How can a binder bury exposed hydrophobic side chains without stranding the charged groups beside them? That is the problem posed by a largely helical site on a bacterial HTH cro/C1-type domain-containing protein, where leucines and aromatic rings lie among glutamates. The binder is a nanobody (VHH).

Target sequence: MKYKTLSQVHTEAMNDHEYSAAFEAEEASELLRETLATWRKDAGLTSAQVAERMGIKAPTISRMEKNASRMSIQTLVRYARACGVNFKIQQV

Starting nanobody: QLQLVESGGGLVQAGGSMRLSCAASGSIVGFVMGWHRQAPGKQRELVAAIVRTFTYYDDSVKGRFTISRDNTKNTVYLQMNSLKVEDTAVYYCARENPLIVGATNWGQGTQVTVSS

This is the structural model for those sequences.
């Protein structure tokens, strides 16, 4: 039996121009911010502890999390590794 | 960490109406929110979903169920009208981060029983 998934709903929504534009402009950034915060919290770390592991100042981590979509890929990998996360980019 | 708490379930006569609520302990903005149901002996199935203003409904509930959300309360609703005995199930709220494979959070479920 086939069941529609929440992922398939998102994929269908992306065919709608209003949704895809909002996703690219706003929603993906918010989702990324939540993802970074989740990685840190699941690791049991404060922003200061992540900053220490990355060799940067704690206020910088807070700003990075709030502006996640402006983070370079290199910085994202470093942040993930500081949280003990290995990730890959997967085409869907 | 994220908590989803469903409420509003119970016993209702066929033809009746019921509104389910799902309160999230965090933001629902940008996430795909869904209501699933599981009847005894069946697999869990997606009934309705909403992401931003885009909505999805399973064919079995189209025209009878309406999903909606209130971002300021981090709450998702399922208005169920013209209920049938076959709508009897445990209804689960779910939140999915569409950027992350397998990143779905589930509520504990609320029982909906439709009597004839």
């Amino acid at each position: 039996m086939k069941y529609k998934t929440l992922s398939q709903v998102h994929t269908e929504a992306m065919n709608d121009h209003e949704y895809s534009a909002a996703f690219e402009a706003e929603e993906a950034s918010e989702l990324l911010r939540e993802t970074l915060a989740t990685w840190r919290k699941d690791a049991g770390l404060t922003s200061a502890q992540v900053a220490e592991r990355m060799g940067i100042k704690a206020p910088t981590i807070s700003r990075m999390e709030k502006n996640a979509s402006r983070m370079s890929i290199q910085t994202l990998v470093r942040y993930a590794r500081a949280c003990g996360v290995n990730f890959k980019i997967q085409q869907v | 960490q994220l908590q989803l708490v469903e409420s509003g379930g119970g016993l209702v006569q066929a033809g009746g109406s019921m509104r389910l609520s799902c309160a999230a302990s965090g933001s629902i903005v940008g996430f795909v929110m869904g209501w699933h149901r599981q009847a005894p002996g069946k697999q869990r199935e997606l009934v309705a979903a909403i992401v931003r203003t885009f909505t999805y409904y399973d064919d079995s509930v189209k025209g009878r169920f309406t999903i909606s959300r209130d971002n300021t309360k981090n709450t998702v609703y399922l208005q169920m009208n013209s209920l049938k005995v076959e709508d009897t199930a445990v209804y689960y709220c779910a939140r999915e981060n569409p950027l992350i494979v397998g990143a779905t959070n589930w509520g504990q479920g609320t029982q909906v029983t439709v009597s004839s």

All structures and outcomes here are predictions about the interface, untested by experiment. Numbering runs sequentially along each chain, without an antibody scheme. Every edit is to the nanobody, and each trial is compared with the current lead, initially the starting design.

What does Leu99Val do in CDR3? It is predicted to be deleterious. Leu99 lies against the target's Phe23, Ala28, Leu31 and Leu32, whereas the valine variant cannot be placed reliably. Valine is also hydrophobic, but may be too short to reach into this patch.

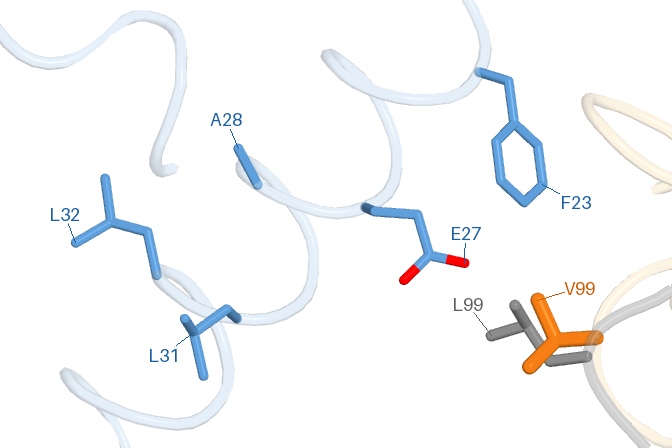
Leu99Val near target Phe23, Ala28, Leu31 and Leu32, with the old side chain gray, the new one orange and target residues blue. Each close-up shows one of several predicted models, with close polar atoms joined by dashes; only those that persist from model to model count as bonds in the text.

How does Gly30Pro fare in CDR1? The modelled interface improves greatly, and this variant becomes the current lead. Glycine's backbone hydrogen bond to target Glu27 gives way to proline packing against target Glu30 and Leu31. The added buried surface, perhaps with a stiffer loop, seems to outweigh the lost bond.

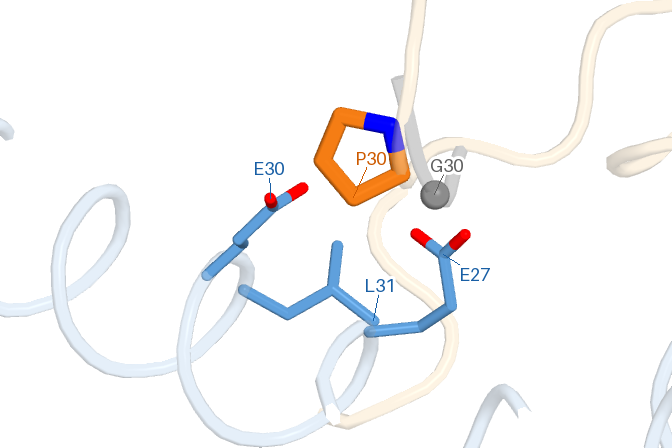
Gly30Pro beside target Glu27, Glu30 and Leu31.

What follows from Ala49Tyr in CDR2? The modelled interface deteriorates sharply. Alanine's methyl group rests on target Val9, and with tyrosine no dependable arrangement emerges. Where so short a side chain already touches the target, a ring probably has no room.

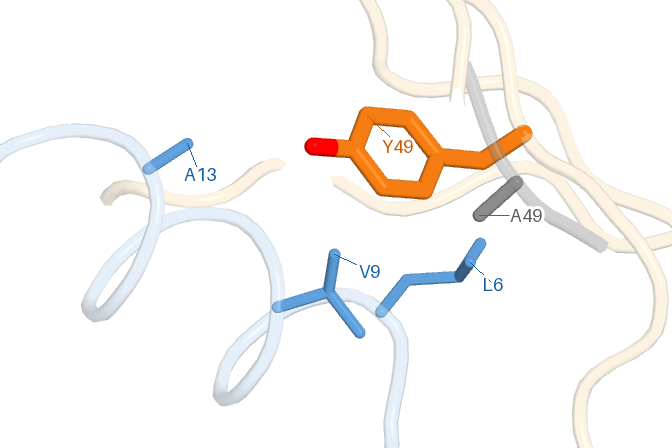
Ala49Tyr with target Leu6, Val9 and Ala13.

What is the effect of Val51Arg in CDR2? It is predicted to be strongly deleterious. Valine touches target Tyr19; arginine keeps that contact, reaches target Phe23 and forms a salt bridge with Glu27. However, the binder's Arg52 leaves target Tyr19, and its Phe54 trades target Glu12 for Tyr19. Disturbing these neighbours and partly burying a charge may cost more than the new contacts repay.

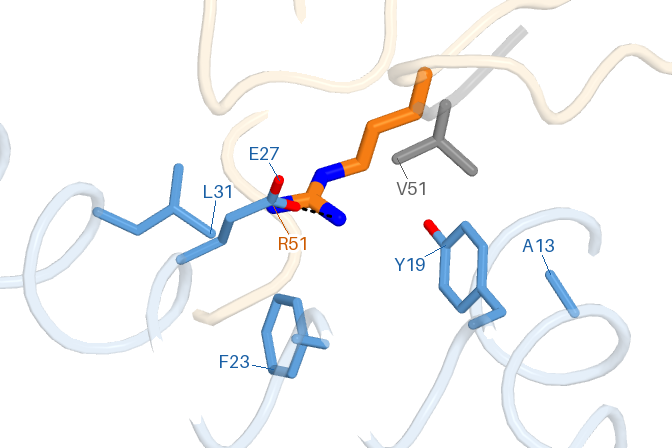
Val51Arg among target Tyr19, Phe23 and Glu27.

How does the design respond to Val32Tyr in CDR1? The modelled interface becomes far worse. Valine sits against the target's Leu6 and Val9, while the tyrosine variant has no convincing docked position. A large ring likely overfills the space beside this helix.

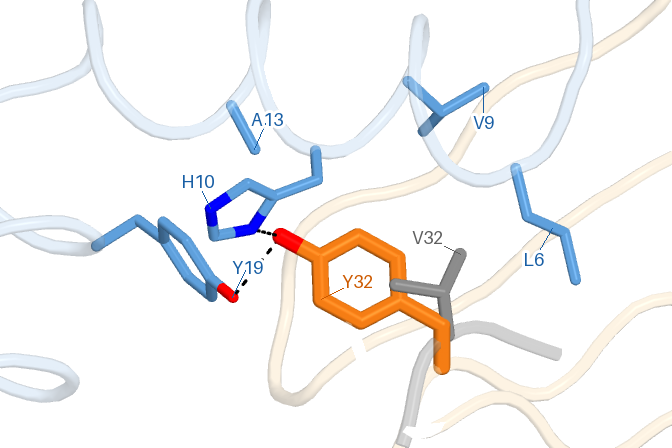
Val32Tyr facing target Leu6, Val9 and His10.

What about Met33Val, also in CDR1? The edit is predicted to be neutral and is not kept. Both side chains only graze target Leu6, so the interface probably depends little on either.

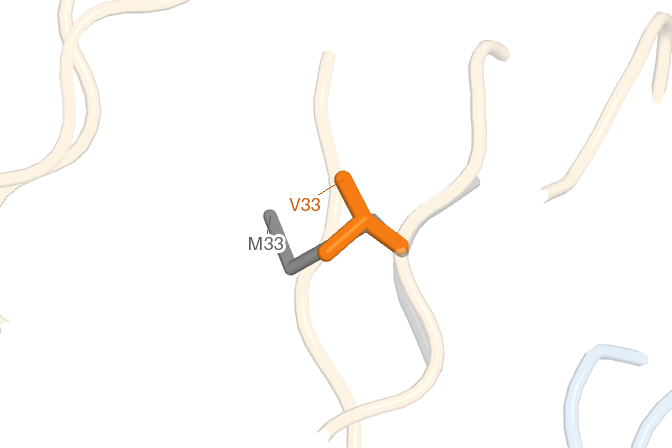
Met33Val, with no target residue near enough to draw.

What happens with Phe31Ile + Phe54Gly, in CDR1 and CDR2? The modelled interface deteriorates. Phe31 covers target Leu31 and Glu34, and Phe54 covers target Val9, Glu12 and Ala13. After the edits the binder shifts: Ile31 meets target Phe23 and Glu26, Gly54 holds no lasting contact, and Pro30 leaves target Glu30 and Leu31. The rings may help fix the binder's orientation, though their effects cannot be separated.

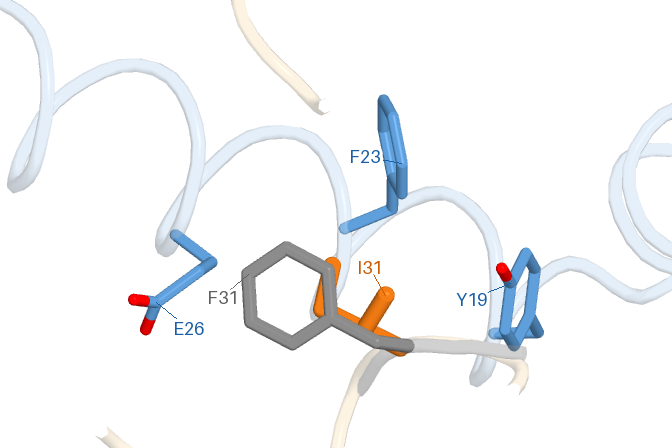
Phe31Ile near target Tyr19, Phe23 and Glu26, with the old binder laid onto the new pose.

How does Pro30Arg + Val51Ile compare? The pair is predicted to be highly deleterious. In the current lead, Pro30 meets target Glu30 and Leu31, and Val51 meets target Tyr19; the variant yields no trustworthy complex. Losing proline is a plausible cause, given its earlier benefit, but isoleucine is not tested alone.

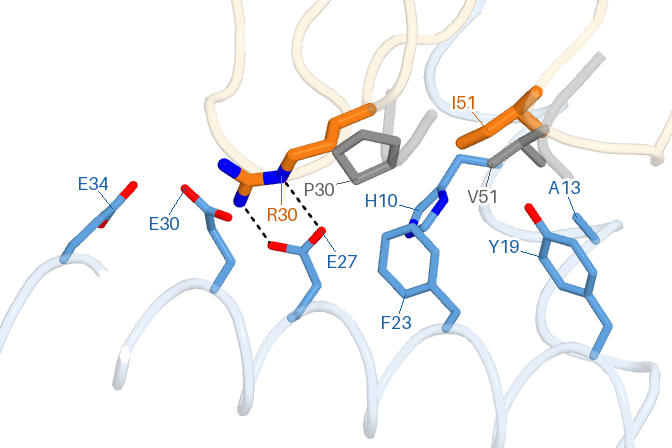
Pro30Arg + Val51Ile with target Tyr19, Phe23, Glu27 and Glu30.

What does Pro98Leu bring to CDR3? The modelled interface deteriorates severely. Proline nestles against target His10 and Leu31, whereas leucine leaves the binder's placement uncertain. Hydrophobicity alone appears insufficient, and the compact ring may also shape the loop.

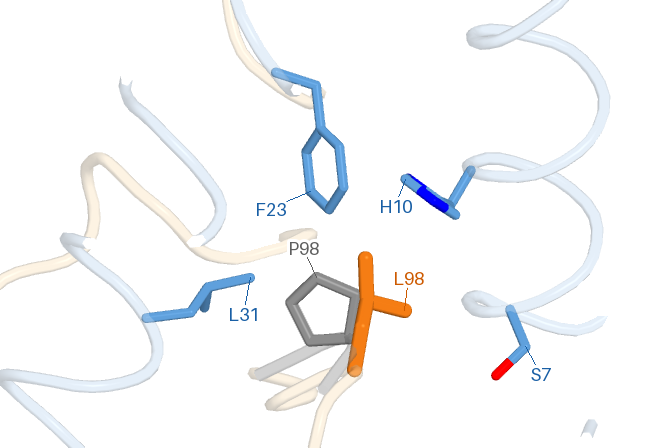
Pro98Leu near target Ser7, His10, Phe23 and Leu31.

Where does Val51Pro + Ile100Leu leave the design? The combination is predicted to be neutral, so the current lead stands. Pro51 retains valine's contact with target Tyr19 and adds Val9 and Ala13, while Leu100 in CDR3 touches target Thr35 as isoleucine does. Both edits roughly preserve size and nonpolar character, which may explain the tolerance.

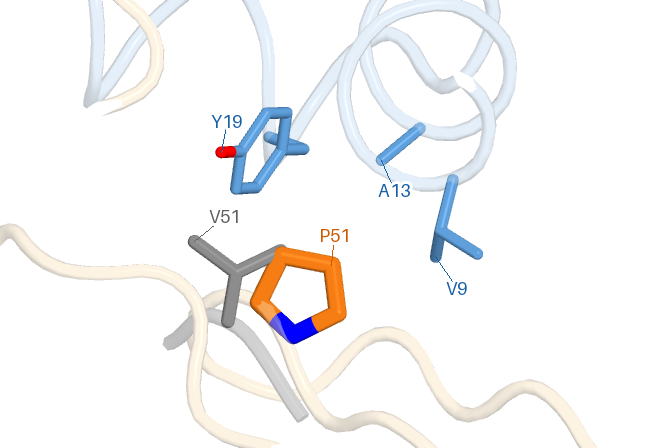
Val51Pro beside target Val9, Ala13 and Tyr19.

What comes of Phe31Trp + Leu99Tyr? A large deterioration of the modelled interface follows. In the current lead, Phe31 lies on target Leu31 and Glu34, and Leu99 on target Leu31 and Leu32. The variant cannot be positioned with confidence. Crowding around their shared partner is plausible, but either edit could be responsible.

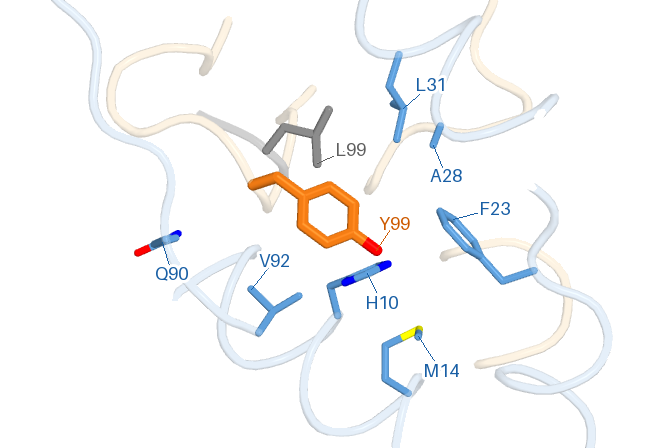
Leu99Tyr among target His10, Phe23, Ala28 and Leu31.

How does Val29Asn perform in CDR1? It is predicted to be deleterious. Valine and asparagine alike merely brush target Glu27 and Glu30, and the binder's Gln43 gains a contact with target Tyr3. These contacts do not explain the decline.

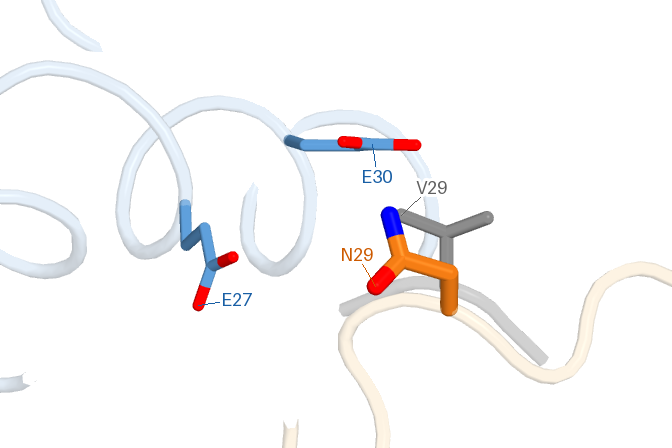
Val29Asn near target Glu27 and Glu30.

What results from Phe31Tyr + Phe54Tyr? The pair is predicted to be beneficial and joins the current lead. Tyr31 preserves the packing against target Leu31 and Glu34 and adds a hydrogen bond to Glu34. Tyr54 still covers target Val9, Glu12 and Ala13 and now reaches Asp16, although the binder's Leu99 loses target Leu32. Hydroxyl-bearing rings seem suited to nonpolar patches with acidic edges, but neither edit can be credited alone.

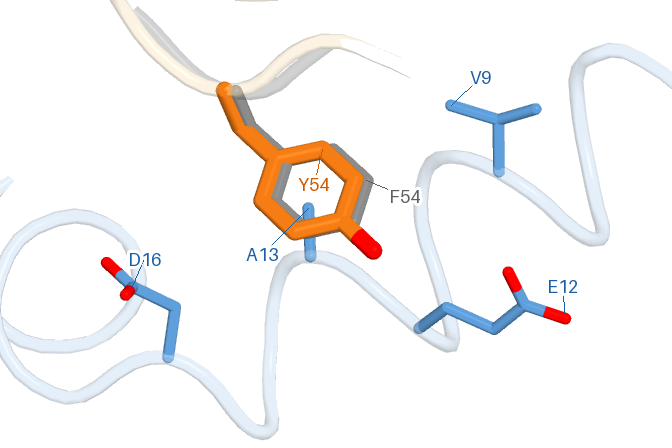
Phe54Tyr with target Val9, Glu12, Ala13 and Asp16.

What does Val29Lys change? The modelled interface improves, and the edit is carried forward. Valine only skims target Glu27, whereas lysine forms salt bridges with target Glu26, Glu27 and Glu30 and lies along Glu30. Since asparagine fares worse than valine here, the gain probably comes from positive charge and reach rather than polarity alone.

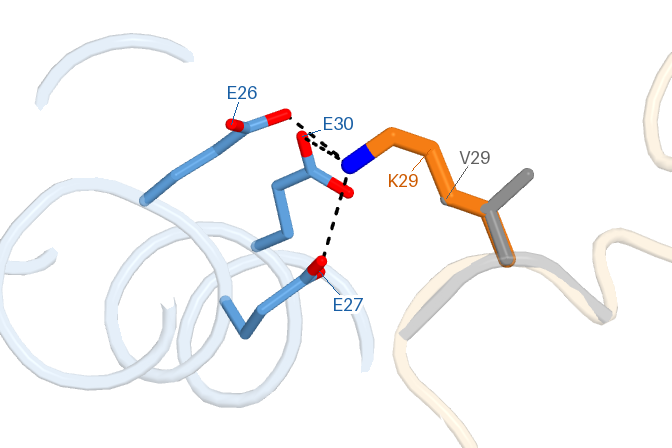
Val29Lys beside target Glu26, Glu27 and Glu30.

How does Pro98Glu turn out? It is predicted to be severely deleterious. Proline's fit against target His10 and Leu31 gives way to an unreliable complex. As with leucine, losing the ring may unsettle CDR3, and a negative charge on this acidic target could add to the cost.

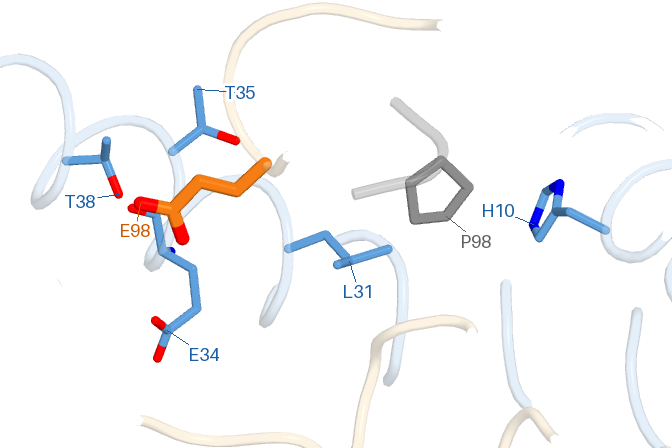
Pro98Glu, laid onto the earlier design's pose, near target His10, Leu31, Glu34 and Thr35.

What is the consequence of Val32Ile? The modelled interface is about as good as before, and valine stays. Valine touches target Leu6 in the current lead; isoleucine also reaches target Val9 and His10, but the binder's Tyr54 loses target Val9 and Glu12. These changes may cancel, at a position that seems to admit an extra carbon but not a tyrosine ring.

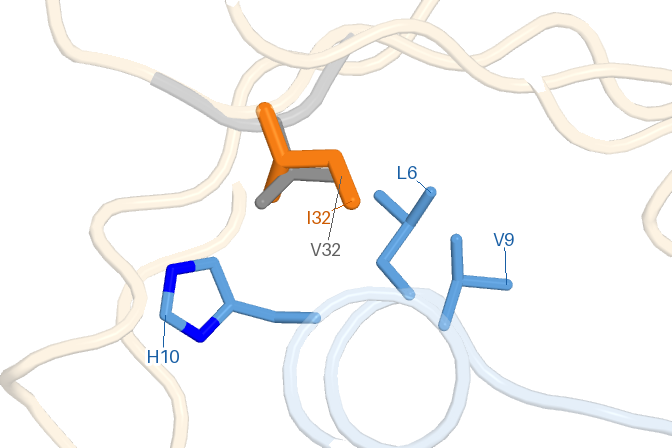
Val32Ile facing target Leu6, Val9 and His10.

The highest-ranked design carries Val29Lys + Gly30Pro + Phe31Tyr + Phe54Tyr. Its interface is confidently predicted and ranks far above that of the start.

Final nanobody: QLQLVESGGGLVQAGGSMRLSCAASGSIKPYVMGWHRQAPGKQRELVAAIVRTYTYYDDSVKGRFTISRDNTKNTVYLQMNSLKVEDTAVYYCARENPLIVGATNWGQGTQVTVSS

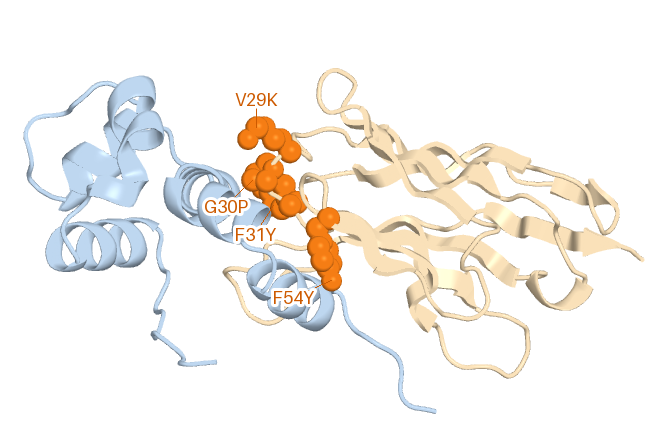
The final complex, with the target pale blue, the binder pale orange and side chains that differ from the start as orange spheres.

For this target, the predictions favor a close nonpolar fit bordered by partners for its acidic residues. On the binder, that means long, positive side chains at Lys29 and Arg52, proline at 30, and aromatic rings at 31 and 54, best as a pair of tyrosines. Pro98 and Leu99 join Pro30 and Tyr31 around target Leu31, while compact Val32, Ala49 and Val51 meet target Leu6, Val9 and Tyr19, respectively. The binder's Glu96 and Asn97 hydrogen-bond to target Ser7 and Thr35, and its framework covers target Tyr3, Lys4 and Leu6, though no trial edits these binder residues.

The predictions disfavor tyrosine at binder positions 32 and 49, arginine at 51, asparagine at 29, replacing Pro98 and shortening Leu99. They also argue against removing the rings at 31 and 54 together or enlarging 31 and 99 together. Where the surfaces already meet, they favor keeping side chains compact and nonpolar, with added length and positive charge reserved for the acidic edge.